# A nanobody against the MATH domain of USP7

The nanobody covered a surface on the MATH domain of rat ubiquitin carboxyl-terminal hydrolase 7 (USP7), where strands bearing methionine and phenylalanine meet loops of aromatic, polar and charged residues. All structures and effects described here were predicted by computation, and none was tested experimentally.

Target: EATFQFTVERFSRLSESVLSPPCFVRNLPWKIMVMPRFYPDRPHQKSVGFFLQCNAESDSTSWSCHAQAVLKIINYRDDDKSFSRRISHLFFHKENDWGFSNFMAWSEVTDPEKGFIDDDKVTFEVFV

Starting nanobody: QVQLQESGGGLVQAGGSLRLSCTYSGQNISDYAIGWFRQAPGKERETVATIEWADGDTQYADAVKGRFTISRDNAKDTVYLEMNSLKPEDTAVYYCASLNLRRPSFGWKNWGQGTQVTVSS

Predicted structure:
Amino acid sequence: EATFQFTVERFSRLSESVLSPPCFVRNLPWKIMVMPRFYPDRPHQKSVGFFLQCNAESDSTSWSCHAQAVLKIINYRDDDKSFSRRISHLFFHKENDWGFSNFMAWSEVTDPEKGFIDDDKVTFEVFV
Amino acid sequence: QVQLQESGGGLVQAGGSLRLSCTYSGQNISDYAIGWFRQAPGKERETVATIEWADGDTQYADAVKGRFTISRDNAKDTVYLEMNSLKPEDTAVYYCASLNLRRPSFGWKNWGQGTQVTVSS
């Protein structure tokens, strides 16, 4: 079990996926993956995609790990207002990531009055 | 193992109505969004409407807003497209497809065979 965080800087400008450095748990590398998600005909209605990725750089097809995790976006003003979702997934080479395309509304995370963004930085946390 | 099957297409006069059905078979439908798409002759396939199964959130293409309604029936694992005030430009083959909202890949998959809708003037 471990907890690790990844702070995405210049969050309001994020246009592509970003991956955290790996955190090793049970001798497997785990990464936080964050991206903006859009509907095709509504570029202004977007969500935060937040996923946990396991062992994606390995060419091996013989590994697997069933993991339960808590994915959380940190509220720096009040941790009781941090927002989290739980996952349970069997990670293996064909399904090496799992999470939420629609973890939170982009407008909510980027609202300066909500407590999730500070100096255009947002912190993501995984407990796995 | 997710499979989708469309039904309900047909010939209708302009101003008329049809209801299309998309039957889902598979597990964990709540992980998915289901979408209706259409392709007219000589044109690229386009999104018509989508619904996120778990929370019922819907999206519509501008061309169909106010005329089409996408909905779900939890008891039947079925998504509907109610099409009202049909116009000749709505003539197309209509397809449904699914999107796994738990993966970062954004590819619509598990396309059905399609159902023809023809709107005569």
């Amino acid at each position: 079990e471990a907890t690790f965080q990844f702070t995405v800087e210049r969050f309001s400008r994020l246009s592509e996926s970003v991956l955290s450095p790996p955190c090793f748990v049970r001798n497997l590398p785990w990464k936080i993956m964050v991206m903006p998600r859009f509907y095709p005909d509504r570029p202004h209605q977007k969500s935060v995609g937040f996923f946990l990725q396991c062992n994606a750089e390995s060419d091996s097809t013989s590994w697997s790990c069933h993991a339960q995790a808590v994915l959380k976006i940190i509220n720096y003003r009040d941790d009781d207002k941090s927002f989290s979702r739980r996952i349970s997934h069997l990670f293996f080479h064909k399904e090496n990531d799992w999470g939420f395309s629609n973890f939170m509304a982009w407008s909510e995370v980027t609202d300066p009055e909500k407590g999730f963004i500070d100096d255009d930085k947002v912190t993501f946390e995984v407990f796995v | 193992q997710v499979q989708l099957q469309e039904s309900g297409g047909g010939l209708v006069q302009a101003g008329g109505s049809l209801r299309l059905s998309c039957t889902y078979s598979g597990q964990n439908i709540s992980d998915y969004a289901i979408g209706w798409f259409r392709q007219a002759p000589g044109k690229e396939r386009e999104t018509v409407a989508t619904i996120e199964w778990a929370d019922g959130d819907t999206q519509y293409a501008d061309a169909v807003k106010g005329r089409f309604t996408i909905s779900r029936d939890n008891a039947k694992d079925t998504v509907y497209l109610e099409m009202n005030s049909l116009k000749p430009e709505d003539t197309a083959v209509y397809y449904c497809a699914s999107l796994n909202l738990r993966r970062p890949s954004f590819g619509w998959k598990n396309w059905g065979q399609g159902t023809q809708v023809t709107v005569s003037s």

Residues are numbered sequentially along each chain, not by an antibody scheme. Initially, the binder's CDR3 lay along target residues Asp97 to Ser101 and reached Met33, Met35, Arg37 and Phe51, while CDR2 met the target's Tyr39 and Arg42. Each variant was built on, and compared with, the running best.

## F106Y

Phe106 in CDR3 rested against target Arg37. After F106Y, the binder was predicted to hold the target about as tightly as the starting design did, and the change was not kept. Tyrosine preserved that contact and hydrogen-bonded to the backbone of target Pro36, but binder Gln59 lost its bond to target Gln45.

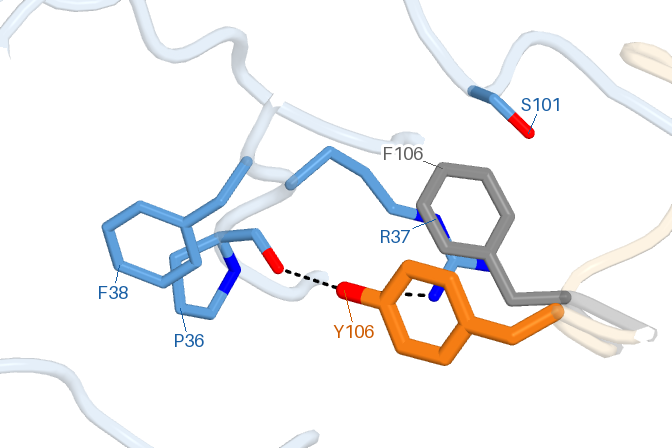
F106Y near target Pro36 and Arg37, with the old side chain gray, the new one orange and target residues blue. Here and below, any dashes link polar atoms that lie close in one sampled model; a bond that most other predictions lack is treated as absent in the text.

## I51Y

Ile51 in CDR2 had no steady contact with the target. I51Y appeared to help predicted binding and gave the new running best. Tyrosine made no steady contact either, although the backbone of binder Arg103 gained a hydrogen bond to target Arg37, so the benefit may have been indirect.

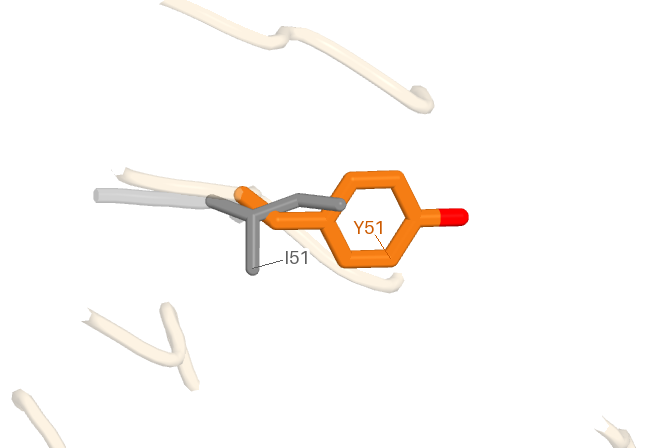
I51Y, with no target residue close enough to be drawn.

## D55T+P104A+F106L

Binder Asp55 grazed target Asn102, Pro104 sat against target Met33, Met35, Phe51 and Asp97, and Phe106 now touched target Pro40. The computed effect on binding was a reduction, and the variant was dropped. Thr55 made no steady contact, Leu106 met target Arg37, and Ala104 no longer reached Met35. Reduced hydrophobic contact may have contributed, but no change was isolated.

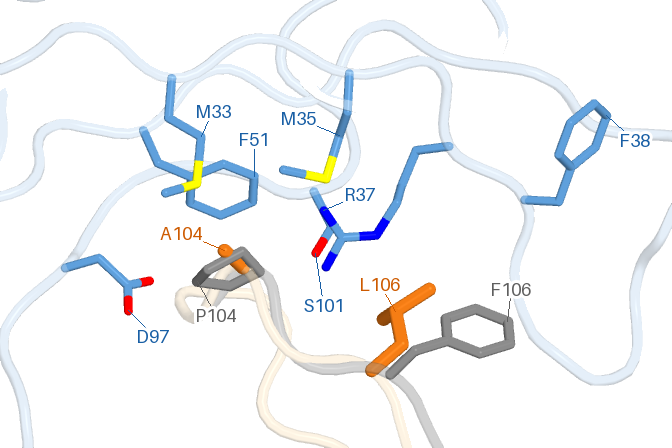
P104A and F106L near target Met33, Met35, Arg37 and Phe51.

## D31T+L101F+S105D

Binder Asp31 brushed target Trp98, while the backbones of Leu101 and Ser105 bonded to target Ser101 and Arg37, respectively. Together, these changes greatly impaired predicted binding and were discarded. Phe101 kept the backbone bonds and reached target Tyr39 and Asn102, but Thr31 and Asp105 lacked steady contacts. Binder Glu52 also lost its hydrogen bond to Tyr39, suggesting that the disturbance spread to CDR2.

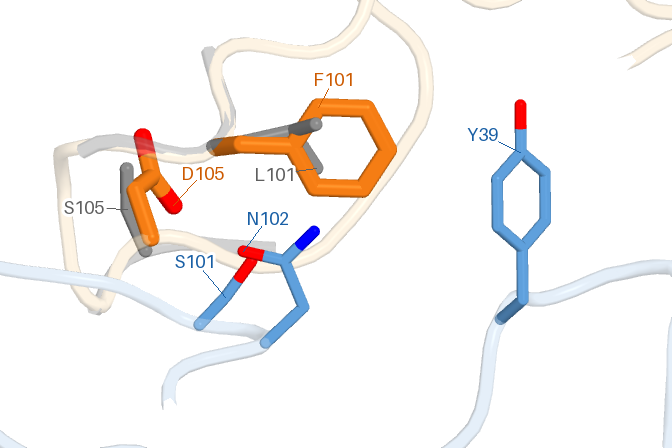
L101F and S105D, with target Tyr39, Ser101 and Asn102.

## R103Y

Binder Arg103 lay against target Glu95, Asp97 and Trp98, forming a salt bridge with Asp97 and a hydrogen bond to its backbone. For the binder carrying R103Y, the modelled association was strongly disfavored relative to the running best, which stood. No reliable bound arrangement emerged. This acidic loop probably needed a positive charge that tyrosine could not supply.

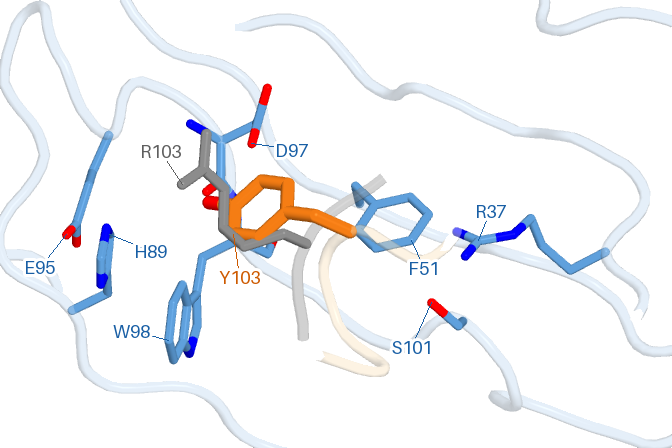
R103Y laid onto the earlier design's pose, near target Glu95, Asp97 and Trp98.

## L101Y+R102M+S105V

Binder Leu101 and Ser105 made backbone bonds to target Ser101 and Arg37, while Arg102 lay against target Trp98 and Phe100 and bonded to the Gly99 backbone. With these changes in place, the target was predicted to be engaged far worse, and none was kept. Tyr101 and Met102 preserved the backbone pairing, but Met102 lacked arginine's side-chain bond to Gly99, and Val105 only skimmed Arg37. Backbone pairing alone was apparently insufficient.

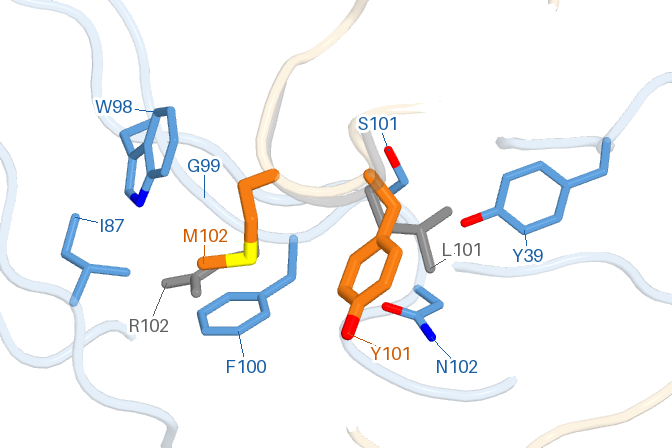
R102M and L101Y beside target Trp98 to Asn102.

## R102K

Binder Arg102 lay against target Trp98 and Phe100 and bonded to Gly99. After R102K, the binder was expected to hold on about as tightly as the running best, which retained arginine. Lysine kept the aromatic contacts and backbone pairing without the side-chain bond to Gly99, suggesting that a long, positive side chain mattered more than that bond.

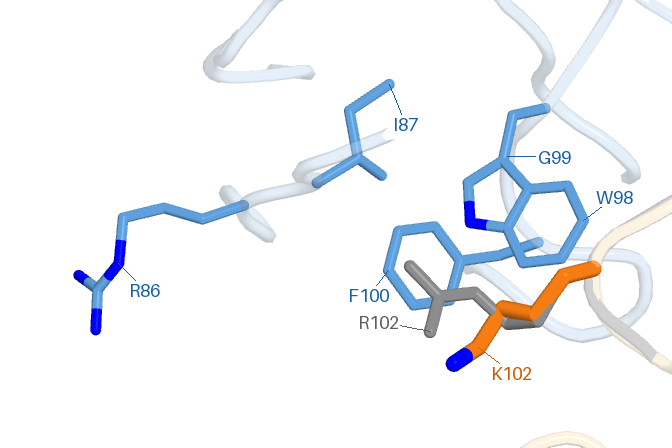
R102K near target Trp98, Gly99 and Phe100.

## Y51I+R102G+G107T

Binder Tyr51 and Gly107 had no steady target contacts, whereas Arg102 covered target Trp98 and Phe100. This combination appeared to hurt predicted binding and was set aside. Gly102 kept only its backbone pairing with target Gly99, and neither Ile51 nor Thr107 made steady contact. Losing the aromatic contacts and reversing the earlier gain at position 51 could both have contributed.

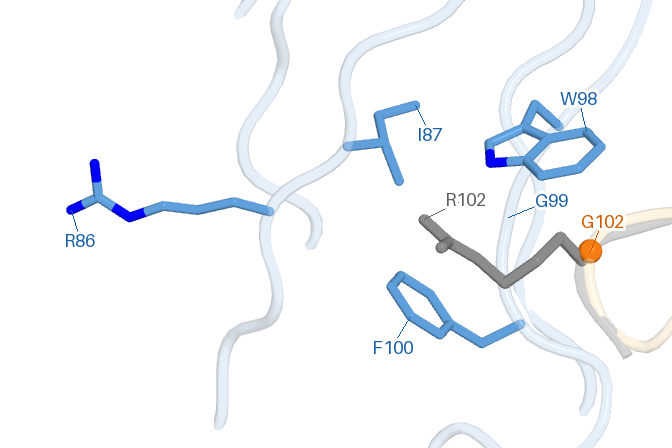
R102G near target Trp98, Gly99 and Phe100.

## Q59Y+F106R

Gln59 in CDR2 touched target Arg42 and hydrogen-bonded to target Gln45, while binder Phe106 met target Pro40. The computed effect on binding was an improvement, making this variant the running best. Tyr59 kept only the Arg42 contact. Arg106 bonded to the backbone of target Pro36 but sat against the similarly charged Arg37. Tyrosine's ring may have suited Arg42, although the contacts did not clearly explain the gain.

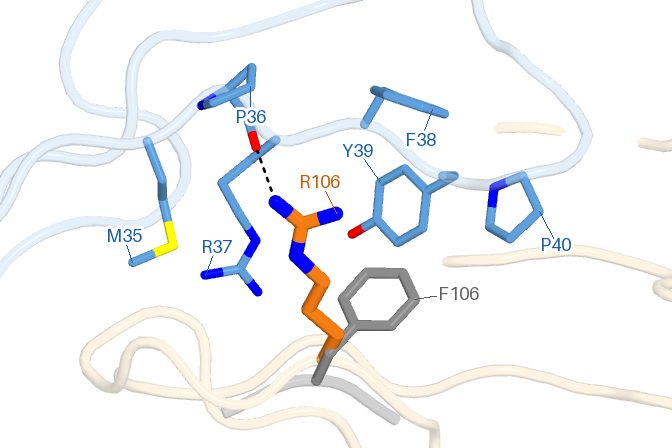
F106R near target Pro36, Arg37 and Pro40.

## I29L+P104S+R106F

Ile29 in CDR1 had no steady contact, binder Pro104 occupied the patch around target Met33, Met35 and Phe51, and Arg106 lay beside target Arg37. When introduced together, these changes impaired predicted binding and were not retained. Leu29 remained off the interface, Ser104 traded Met35 for hydrogen bonds to target Asp97, and Phe106 touched target Arg37, Tyr39, Pro40 and Ser101. The backbones of binder Arg103 and Ser105 each lost a bond, possibly reflecting a shift in CDR3.

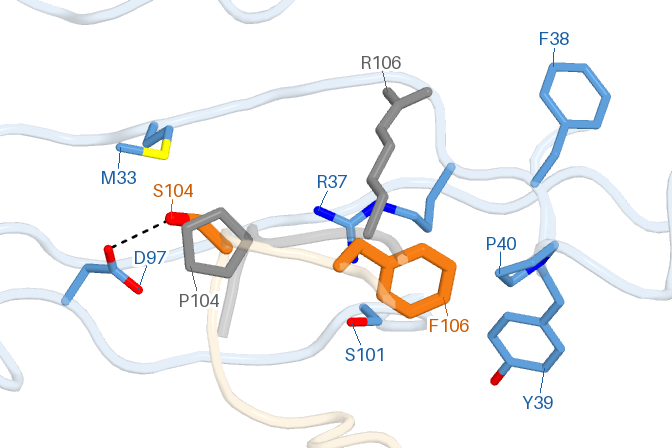
P104S and R106F near target Met33, Arg37, Tyr39 and Asp97.

## N28S+T50Y+R106F

Binder Asn28 made no steady contact, Thr50 hydrogen-bonded to target Arg42, and Arg106 bonded to the backbone of target Pro36. The modelled association of this variant was disfavored relative to the running best, which again stood. Ser28 stayed clear, Tyr50 kept a bond to Arg42 and added target Tyr39, and Phe106 met target Arg37 and Pro40. Binder Glu52 and Asp57 even gained salt bridges to Arg42, so the contacts left the decline unexplained.

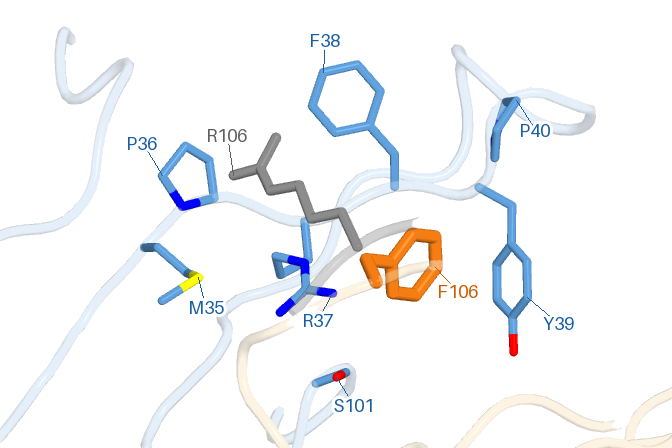
R106F near target Pro36, Arg37 and Pro40.

## T50F+P104S+R106F

Binder Thr50 bonded to target Arg42, Pro104 lay on the target's methionine patch, and Arg106 adjoined target Arg37. With these changes in place, the target was predicted to be engaged better, and all were carried forward. Phe50 lay against target Tyr39, Asp41 and Arg42, Ser104 bonded to target Asp97, and Phe106 spanned target Arg37 to Tyr39. Binder Asp57 gained a salt bridge to Arg42, and Arg103 a bond to the backbone of target Lys94. Since P104S+R106F had fared worse alongside I29L, Phe50 plausibly made the difference, although it was never tried alone.

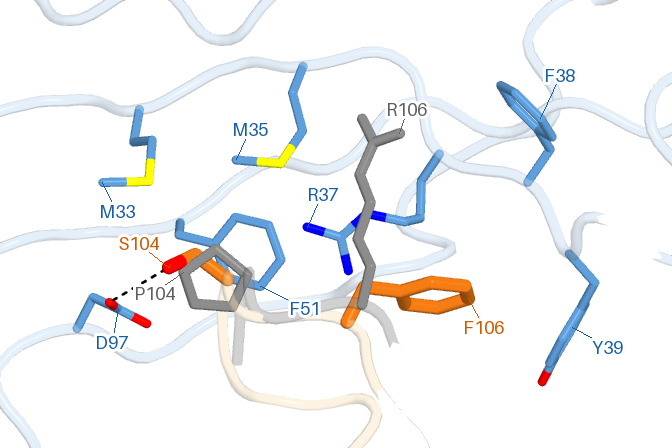
P104S and R106F near target Met33, Arg37, Tyr39 and Asp97.

## R103G+S105D+F106H

Binder Arg103 engaged target Lys94, Glu95, Asp97 and Trp98, Ser105 grazed target Arg37, and Phe106 covered target Arg37 to Tyr39. After these changes, the binder was predicted to hold on far more loosely, and the variant was dropped. Gly103 and Asp105 made only glancing contacts, while His106 hydrogen-bonded to Arg37 and the Phe38 backbone. Removing arginine's salt bridge was a likely cause, consistent with R103Y.

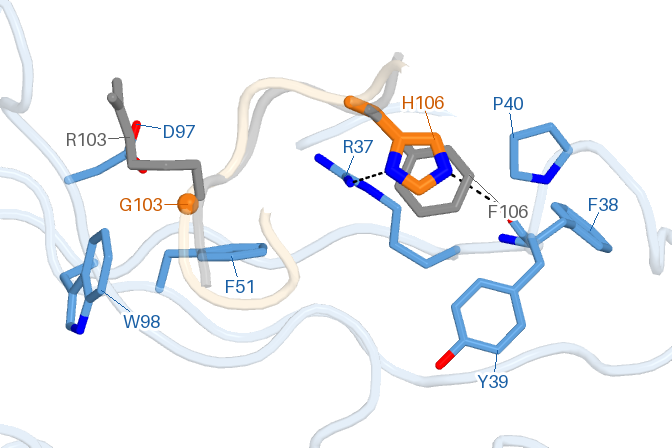
R103G and F106H near target Arg37, Phe38, Asp97 and Trp98.

## R102Y+R103K

Binder Arg102 lay against target Trp98 and Phe100, and Arg103 formed its salt bridge with target Asp97. The pair of changes appeared to hurt predicted binding severely and was discarded. Tyr102 kept the aromatic contacts. Lys103 paired with target Glu95 instead of Asp97 and lost the bonds to the target backbone, perhaps because an amine offers fewer hydrogen-bonding directions than a guanidinium. Either change could have been responsible.

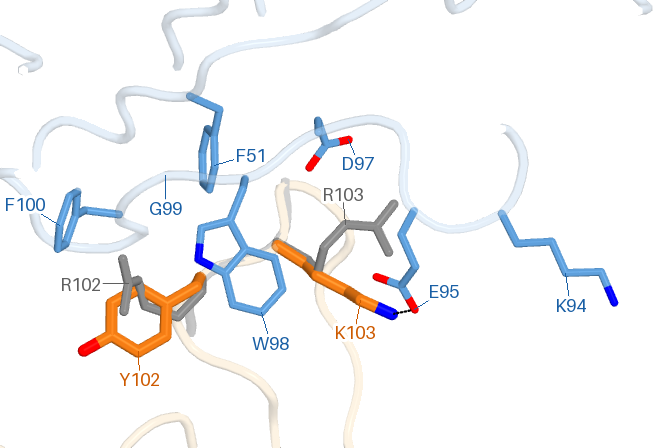
R103K and R102Y near target Glu95, Asp97, Trp98 and Phe100.

## D57N+L101N+S104Y

Binder Asp57 formed a salt bridge with target Arg42, Leu101 paired with target Ser101, and Ser104 touched target Met33 and Phe51 while bonding to Asp97. The computed effect on binding was a large reduction, leaving the running best unchanged. Asn57 lost the bridge, and Asn101 kept only the backbone bonds. Tyr104 reached target Ser17 and Met35 but lacked serine's side-chain bond to Asp97. Lost charge pairing and crowding at position 104 were both possible causes.

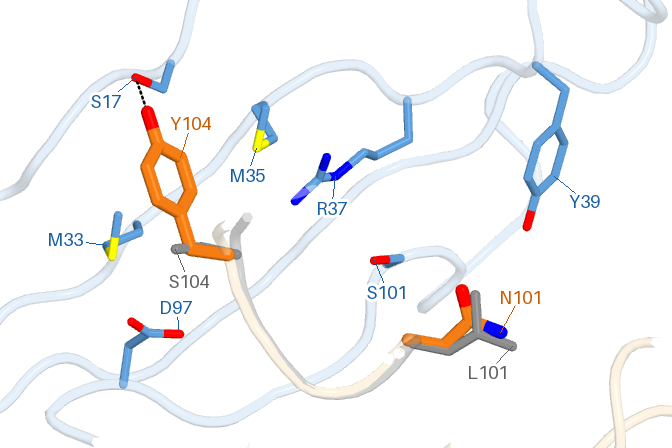
S104Y and L101N near target Ser17, Met33, Asp97 and Ser101.

## R102Y

Binder Arg102 touched target Trp98 and Phe100 and bonded to Gly99. Introduced alone, R102Y greatly impaired predicted binding and was not kept. Tyrosine preserved the aromatic contacts and backbone pairing but lost the side-chain bond to Gly99. Because lysine had been tolerated without that bond, charge or flexibility was the likelier requirement. This change could also have accounted for the loss with R102Y+R103K, leaving lysine's effect at 103 unresolved.

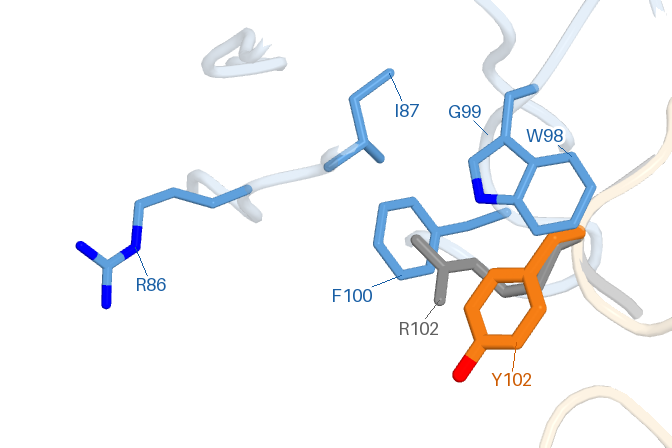
R102Y near target Trp98, Gly99 and Phe100.

## The final design and the target's preferences

The overall best design carried T50F+I51Y+Q59Y+P104S, with position 106 restored to phenylalanine. It was predicted to bind far better than the starting nanobody, with a confidently modelled interface.

Final nanobody: QVQLQESGGGLVQAGGSLRLSCTYSGQNISDYAIGWFRQAPGKERETVAFYEWADGDTYYADAVKGRFTISRDNAKDTVYLEMNSLKPEDTAVYYCASLNLRRSSFGWKNWGQGTQVTVSS

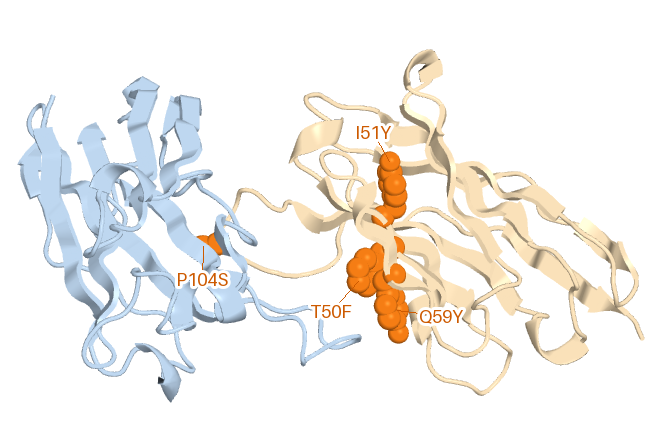
The final complex, with the target pale blue, the binder pale orange and side chains differing from the start shown as orange spheres.

The predictions favored an interface centered on CDR3, with the backbone of binder residues 101 and 102 paired to target Ser101 and Gly99. Position 102 suited arginine or lysine against target Trp98 and Phe100, and position 103 suited arginine at target Asp97. A compact serine or proline fitted position 104 beside target Met33 and Phe51. Position 106 was more permissive, accommodating phenylalanine, tyrosine or arginine near target Arg37.

In CDR2, the favored design placed Phe50, Tyr59 and the acidic Asp57 around target Arg42, with Glu52 bonded to target Tyr39 and Asn102; Tyr51 helped without steady contact. The predictions argued most clearly against tyrosine at binder positions 102 and 103. Replacing Leu101 or Ser105 always accompanied large predicted losses, although only in combination with other changes.